Target, a carrier domain-containing protein from Paenibacillus: MQEQIIAMISEIKDDAQLANRLNEHSSIMEDGGLDSLQLITFLLKVEERFDIEIDFEQFDFDFLESVTTFCNYISELQKTASV

Starting design, a 94-residue minibinder: SLSEEERELLATYLWLFNWFADGALEFLREVVAEAEEGGGGETKEDAEEAIEEVHRLQREMRRAVEAGDVEEAKRVLRSVLKLLTEAIRKKRAQ

This is the structural model for those sequences.
Amino acid sequence: MQEQIIAMISEIKDDAQLANRLNEHSSIMEDGGLDSLQLITFLLKVEERFDIEIDFEQFDFDFLESVTTFCNYISELQKTASV
Amino acid sequence: SLSEEERELLATYLWLFNWFADGALEFLREVVAEAEEGGGGETKEDAEEAIEEVHRLQREMRRAVEAGDVEEAKRVLRSVLKLLTEAIRKKRAQ
Repeated sequence: MQEQIIAMISEIKDDAQLANRLNEHSSIMEDGGLDSLQLITFLLKVEERFDIEIDFEQFDFDFLESVTTFCNYISELQKTASV
Repeated sequence: SLSEEERELLATYLWLFNWFADGALEFLREVVAEAEEGGGGETKEDAEEAIEEVHRLQREMRRAVEAGDVEEAKRVLRSVLKLLTEAIRKKRAQ
């Protein structure tokens, strides 16, 4: 999952070298360098890739603090999506 | 008075809010322009209502920051995030 998330950020940024600089401890917003539209596009692509629904009314920006934290959040949503 | 931590949170929420609000206005204004070219009157009206909602949220954020109300600033930030997300999601579904 972590490698997929990093690859998605690199695709949105159109920067293949970015994947070499990002790791599990990287901040998605700060180290990914996404603008506001790119961030929303990223989150919507994550919904599609992992077949989940993100609740933006309850969204906690701490979930973007690291790739690891974000992957844990996705995994929790996948548990509830398996209805 | 506000603690240093509370002041930092307000500054962060205000910065994020402006970042998303500017993105939302840019996106929605493009939706309006496309609808004017394509004759999509209902789509134009929906986008104009959303622009007005962004302006209401901007006033709410100003009041929250002036009041030092960290929780209200957080609520307003989440509202503009939801607005932009729904607008982009609707566009992608076309």

The site comprised a largely hydrophobic helical surface of the target (Met29, Ser36, Leu37, Leu39, Ile40, Leu44 and Phe61), the acidic Glu47 and a loop running from Phe56 to Asp60. The binder met it with helices 1 and 3. All structures were predicted, and each effect was computed by comparing modelled interfaces rather than measured. Each variant was made from the best design so far, called the template, and compared with it.

## Variant 1: Gly23Trp, Leu81Phe

Following Gly23Trp and Leu81Phe, predicted binding was reduced. In the template, Gly23 of helix 1 grazed target Ser36 and Leu37, while Leu81 of helix 3 sat among target Ile40, Phe56, Phe59 and Phe61. The variant could not be placed reliably, so crowding by either larger side chain remained only a possibility.

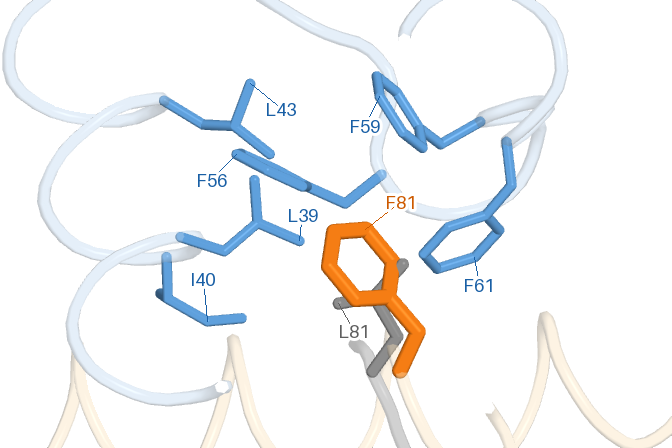
Leu81Phe, with the old side chain gray, the new one orange and target residues, including Ile40, Phe56, Phe59 and Phe61, blue. Each close-up shows one of several predicted models, with close polar atoms joined by dashes; the description keeps to bonds found in a majority of the models.

## Variant 2: Leu81Met, Leu84Phe

Under Leu81Met and Leu84Phe, computed affinity rose sharply, and this variant became the template. Met81 kept the target's Phe56, Phe59 and Phe61 but lost Ile40, while Phe84, a turn along helix 3, added target Ser36 to Leu37 and Ile40. Flexible methionine may have suited the aromatic cluster, and the new ring may have covered more surface, but neither mutation was tested alone.

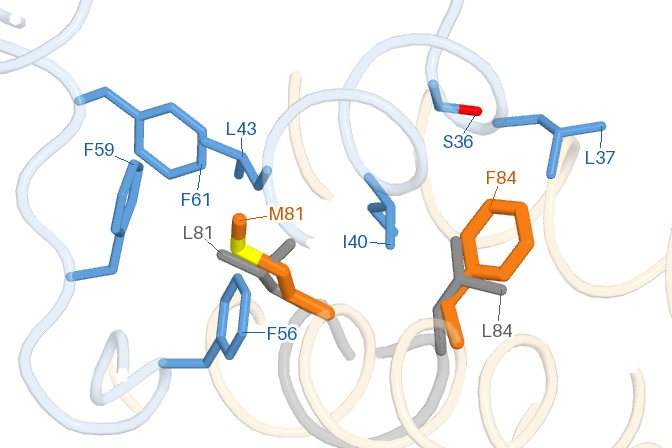
Leu81Met and Leu84Phe with target Ser36, Leu37, Ile40, Phe56, Phe59 and Phe61.

## Variant 3: Trp19Asn, Phe20Thr

Trp19Asn with Phe20Thr yielded a binder predicted to grip the target far less firmly. These helix 1 aromatics had together covered target Met29, Asp35, Ser36, Leu39, Ile40 and Phe61. Small polar side chains probably could not replace that coverage, although no dependable model of the complex emerged.

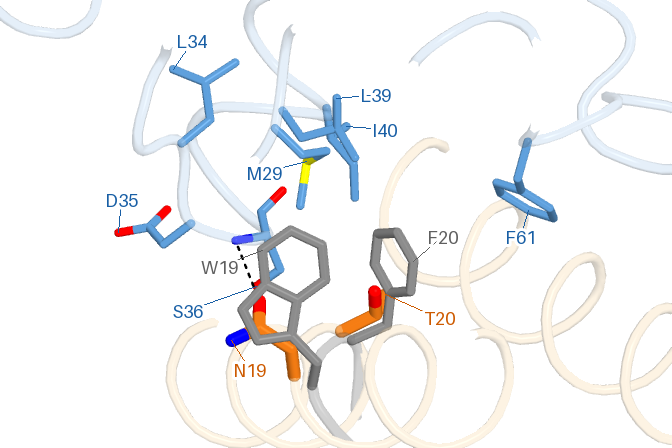
Trp19Asn and Phe20Thr with target Met29, Ser36, Leu39, Ile40 and Phe61.

## Variant 4: Thr85Ala

Following Thr85Ala, modelled binding was greatly enhanced, and the mutation was carried forward. On helix 3, Thr85 had touched target Ile40 and Phe56. Alanine retained only Phe56, but binder Met81 now reached Ile40. Removing a branched, hydroxyl-bearing side chain may have let the helix settle against this nonpolar patch, and alanine also favors helical structure.

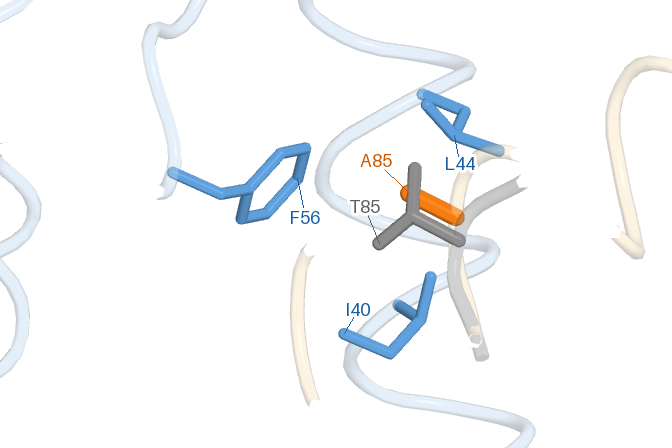
Thr85Ala with target Ile40, Leu44 and Phe56.

## Variant 5: Trp19Leu, Arg89His

Under Trp19Leu and Arg89His, predicted affinity fell steeply. Leu19 preserved the backbone hydrogen bond to target Ser36 but none of tryptophan's packing on the patch around Met29 and Leu39. On helix 3, His89 lost arginine's contact with target Leu44 and its salt bridge to Glu47. Either shorter side chain could have been responsible.

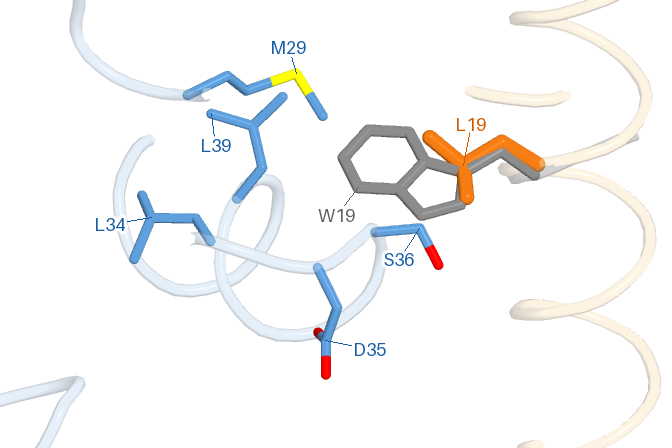
Trp19Leu with target Met29, Leu34, Asp35, Ser36 and Leu39.

## Variant 6: Leu16Phe, Arg78Glu

Leu16Phe with Arg78Glu gave a binder expected to hold the target much less firmly. Phe16, on helix 1, added target Met29 to an existing contact with Phe61. Glu78, on helix 3, lost arginine's hydrogen bond to the target's Phe59 backbone and lay against Glu57, where like charges plausibly repelled.

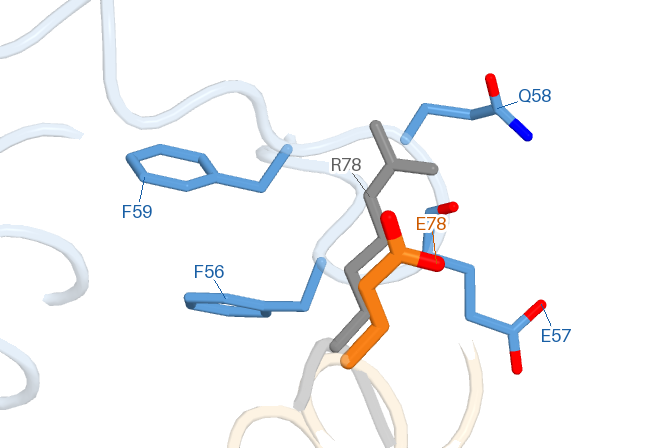
Arg78Glu with target Phe56, Glu57, Gln58 and Phe59.

## Variant 7: Leu16Trp, Gly23Asn

Following Leu16Trp and Gly23Asn, computed binding was greatly reduced. Trp16 kept target Phe61 and gained Met29, and Asn23 formed a hydrogen bond to target Ser36, which glycine had only brushed. These added contacts did not explain the decline.

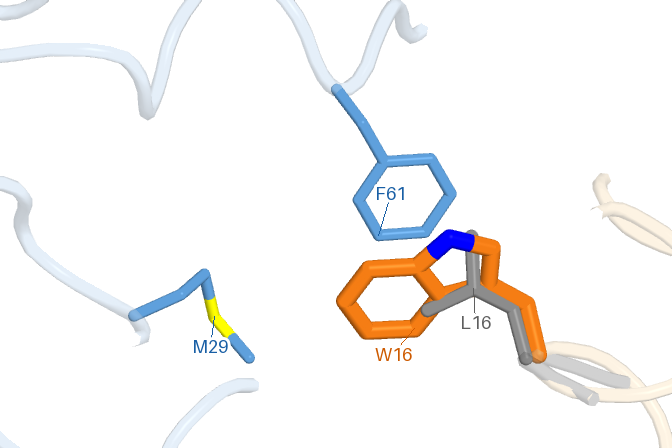
Leu16Trp with target Met29 and Phe61.

## Variant 8: Trp19Phe, Leu77Ile

Under Trp19Phe and Leu77Ile, modelled affinity moved downward. Phe19 still met target Met29, Asp35 and Ser36 but no longer Leu34 or Leu39. Ile77, on helix 3, touched target Phe61 as leucine had, although binder Phe20 lost that contact. The smaller ring at position 19 was a plausible cause but was not isolated.

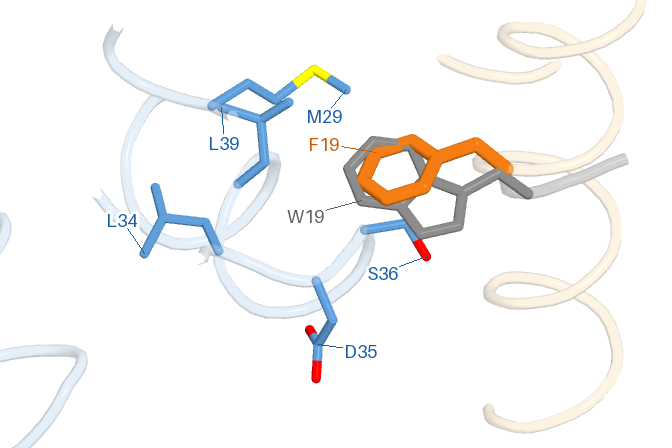
Trp19Phe with target Met29, Leu34, Asp35, Ser36 and Leu39.

## Variant 9: Leu16Arg, Ile88Val

Leu16Arg with Ile88Val yielded a binder predicted to grip about as firmly as the template, which was retained. Arg16 rested against target Phe61 as leucine had, perhaps through its aliphatic stem. Val88, on helix 3, kept target Ile40 and Leu44 but gave up Leu37, suggesting some latitude in size there.

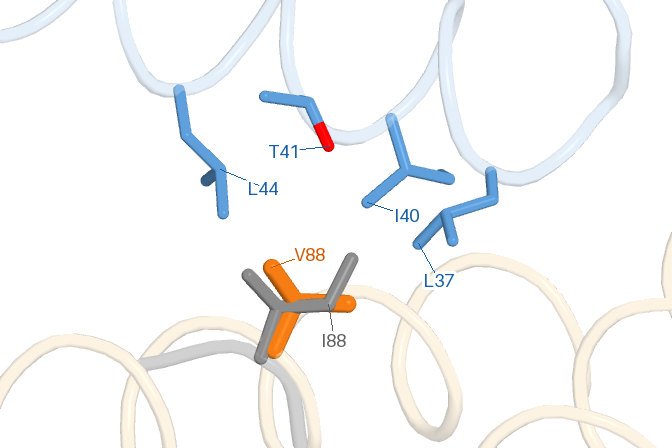
Ile88Val with target Leu37, Ile40, Thr41 and Leu44.

## Variant 10: Arg92Val

Following Arg92Val, predicted binding was essentially unaltered, and the mutation was not kept. Arg92, near the end of helix 3, had lain close to the similarly charged target Lys45, whereas valine made no persistent contact. Any repulsion at this edge was apparently minor.

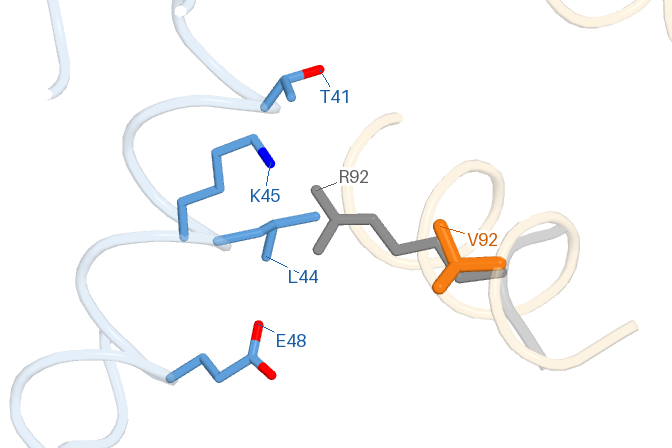
Arg92Val with target Thr41, Leu44, Lys45 and Glu48.

## Variant 11: Trp19Asn, Arg89Phe

Under Trp19Asn and Arg89Phe, computed affinity dropped sharply. Of tryptophan's broad footprint, Asn19 retained only the backbone hydrogen bond to target Ser36. Phe89 forfeited the salt bridge to target Glu47 and, though hydrophobic, did not stay against Leu44. The costs of these losses could not be separated.

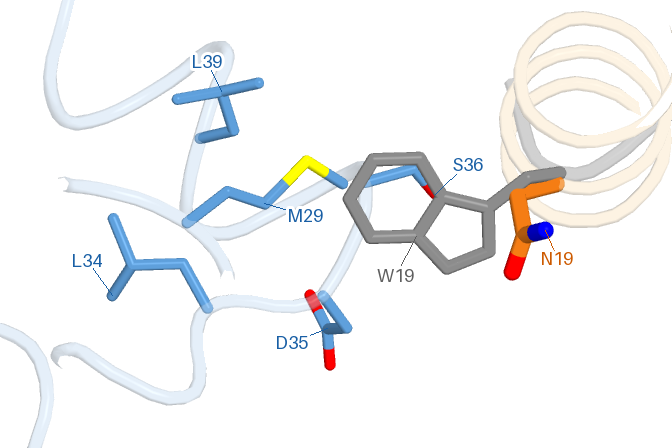
Trp19Asn with target Met29, Leu34, Asp35, Ser36 and Leu39.

## Variant 12: Phe20Asn

Phe20Asn produced a binder expected to hold the target about as firmly, and the template stood. The ring had lain against target Ser36, Leu39, Ile40 and Phe61, a surface that asparagine merely skimmed. Phe20 thus seemed dispensable despite its contacts, which pointed toward Trp19Asn as the likelier problem in variant 3.

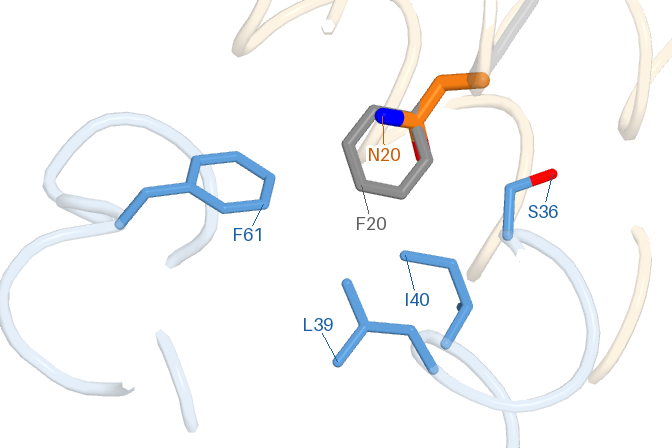
Phe20Asn with target Ser36, Leu39, Ile40 and Phe61.

## Variant 13: Phe20Tyr, Met81Lys

Following Phe20Tyr and Met81Lys, modelled binding was much reduced. The binder sat differently, with Tyr20 against target Ile40, Leu44 and Phe56. Lys81 left target Ile40, Phe59 and Phe61 and formed a salt bridge with Glu47. The cost of burying a charge among aromatic rings may have driven the shift.

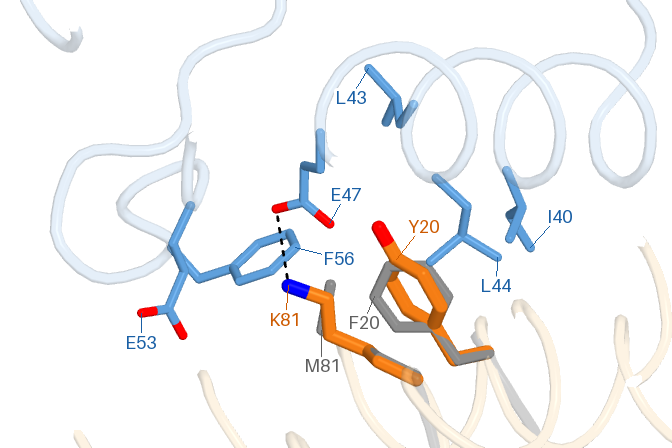
Met81Lys and Phe20Tyr, with the old binder laid onto the new pose, beside target Ile40, Leu44, Glu47 and Phe56.

## Variant 14: Arg78Phe, Phe84His

Under Arg78Phe and Phe84His, predicted affinity fell far below the template's. Phe78 reached target Phe56 and Phe61 but could not replace arginine's hydrogen bond to the Phe59 backbone. It may also have displaced its neighbors, since binder Leu77 lost target Phe61 and binder Met81 lost target Phe59. His84 lost target Ser36 and set a more polar ring against Leu37 and Ile40.

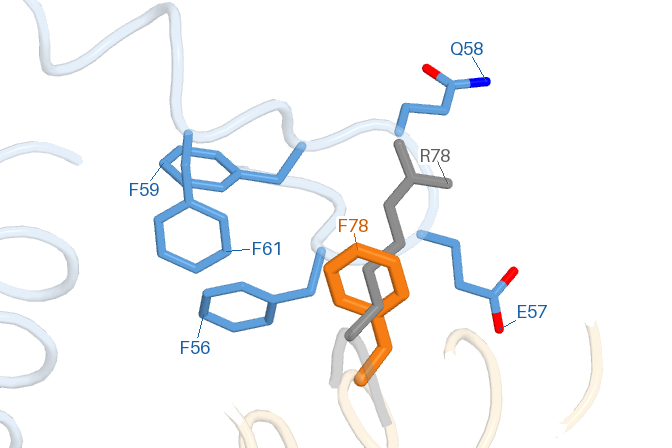
Arg78Phe with target Phe56, Glu57, Gln58, Phe59 and Phe61.

## Variant 15: Phe20Leu, Arg78Asn

Phe20Leu with Arg78Asn yielded a binder predicted to grip more firmly, and it became the template. Leu20 kept only target Ile40 and Phe61. Asn78 hydrogen-bonded to the target backbone at Phe56 as well as Phe59, and binder Lys74 gained a bond to the Phe59 backbone. A short amide may have matched this loop better than arginine, although its contribution was not isolated.

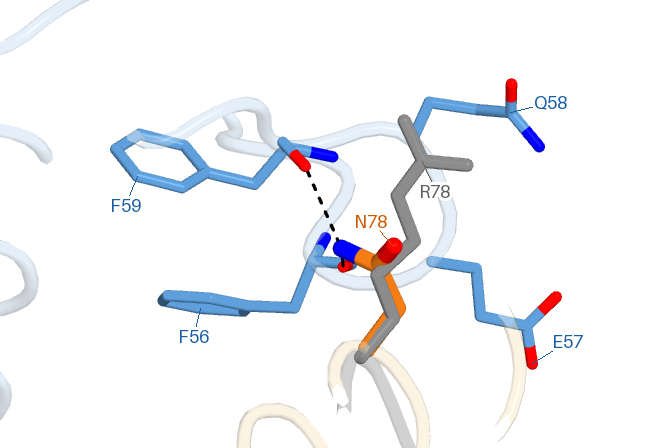
Arg78Asn with target Phe56, Glu57, Gln58 and Phe59.

## Variant 16: Asn78Lys, Met81Ala

Following Asn78Lys and Met81Ala, computed binding was greatly weakened. Lys78 bonded to the target backbone at Glu57 instead of Phe56 and Phe59, and binder Lys74 lost its bond to the loop. Ala81 scarcely reached target Ile40 and Phe56, probably leaving empty the space that methionine had filled.

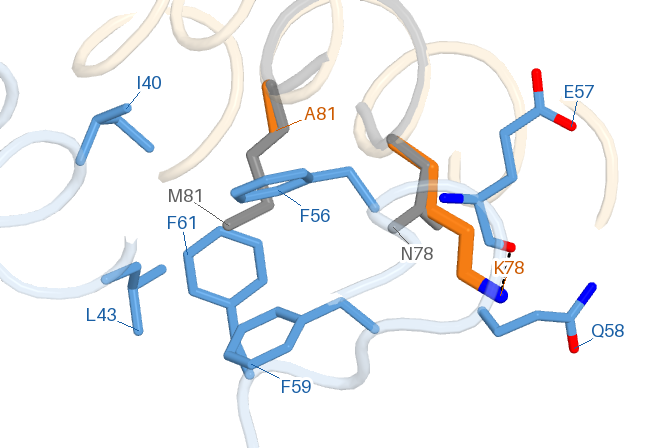
Asn78Lys and Met81Ala with target Ile40, Phe56, Glu57, Phe59 and Phe61.

## Variant 17: Lys74Met, Ile88Lys

Under Lys74Met and Ile88Lys, modelled affinity declined. Met74, on helix 3, lost lysine's hydrogen bond to the target's Phe59 backbone and its contact with Asp60. Lys88 kept target Leu37, Ile40 and Leu44 and added Thr41, but brought a charge to a mostly nonpolar surface. Either change could have contributed.

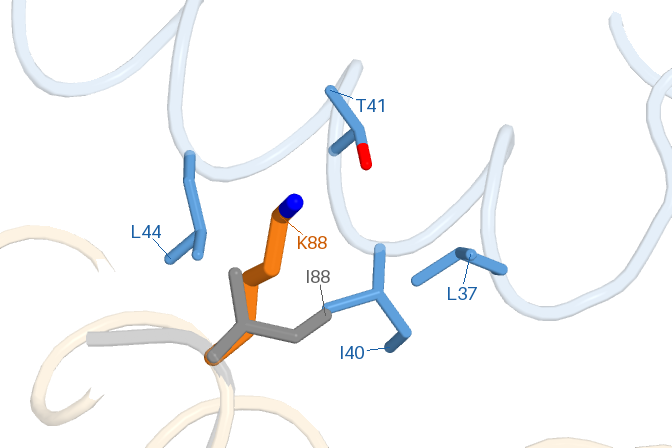
Ile88Lys with target Leu37, Ile40, Thr41 and Leu44.

## Best design and site preferences

Variant 15 was the best overall and was predicted to bind far better than the starting design. It carried Phe20Leu, Arg78Asn, Leu81Met, Leu84Phe and Thr85Ala, and its interface was modelled with confidence.

Final sequence: SLSEEERELLATYLWLFNWLADGALEFLREVVAEAEEGGGGETKEDAEEAIEEVHRLQREMRRAVEAGDVEEAKRVLNSVMKLFAEAIRKKRAQ

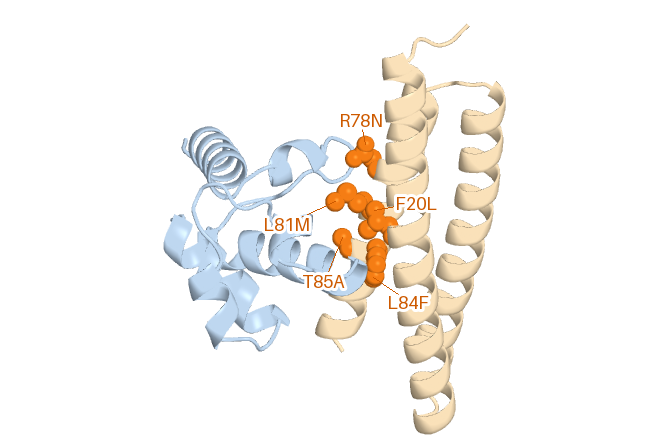
The final complex, with the target pale blue, the binder pale orange and side chains that differ from the start as orange spheres.

The predictions favored a hydrophobic face on binder helix 3, with methionine at 81 among the target's Phe56, Phe59 and Phe61, phenylalanine at 84 over Leu37 and Ile40, a small alanine at 85, and isoleucine or valine at 88. On helix 1 they favored the broad ring of Trp19 across target Met29, Ser36 and Leu39, whereas position 20 tolerated smaller residues. Around this core, the preferred side chains were polar: Asn78 and Lys74 bonding to the target's loop backbone, and Arg89 pairing with target Glu47. Among the gains, only Ala85 was isolated, so most of these preferences were inferred from paired mutations.

With the same caveat, the predictions disfavored shrinking binder Trp19, enlarging Gly23, aromatic residues at 16, and a charged, tiny or aromatic residue at 81. They also disfavored giving up the Glu47 salt bridge or the hydrogen bonds to the target's Phe59 backbone, even when new contacts appeared elsewhere.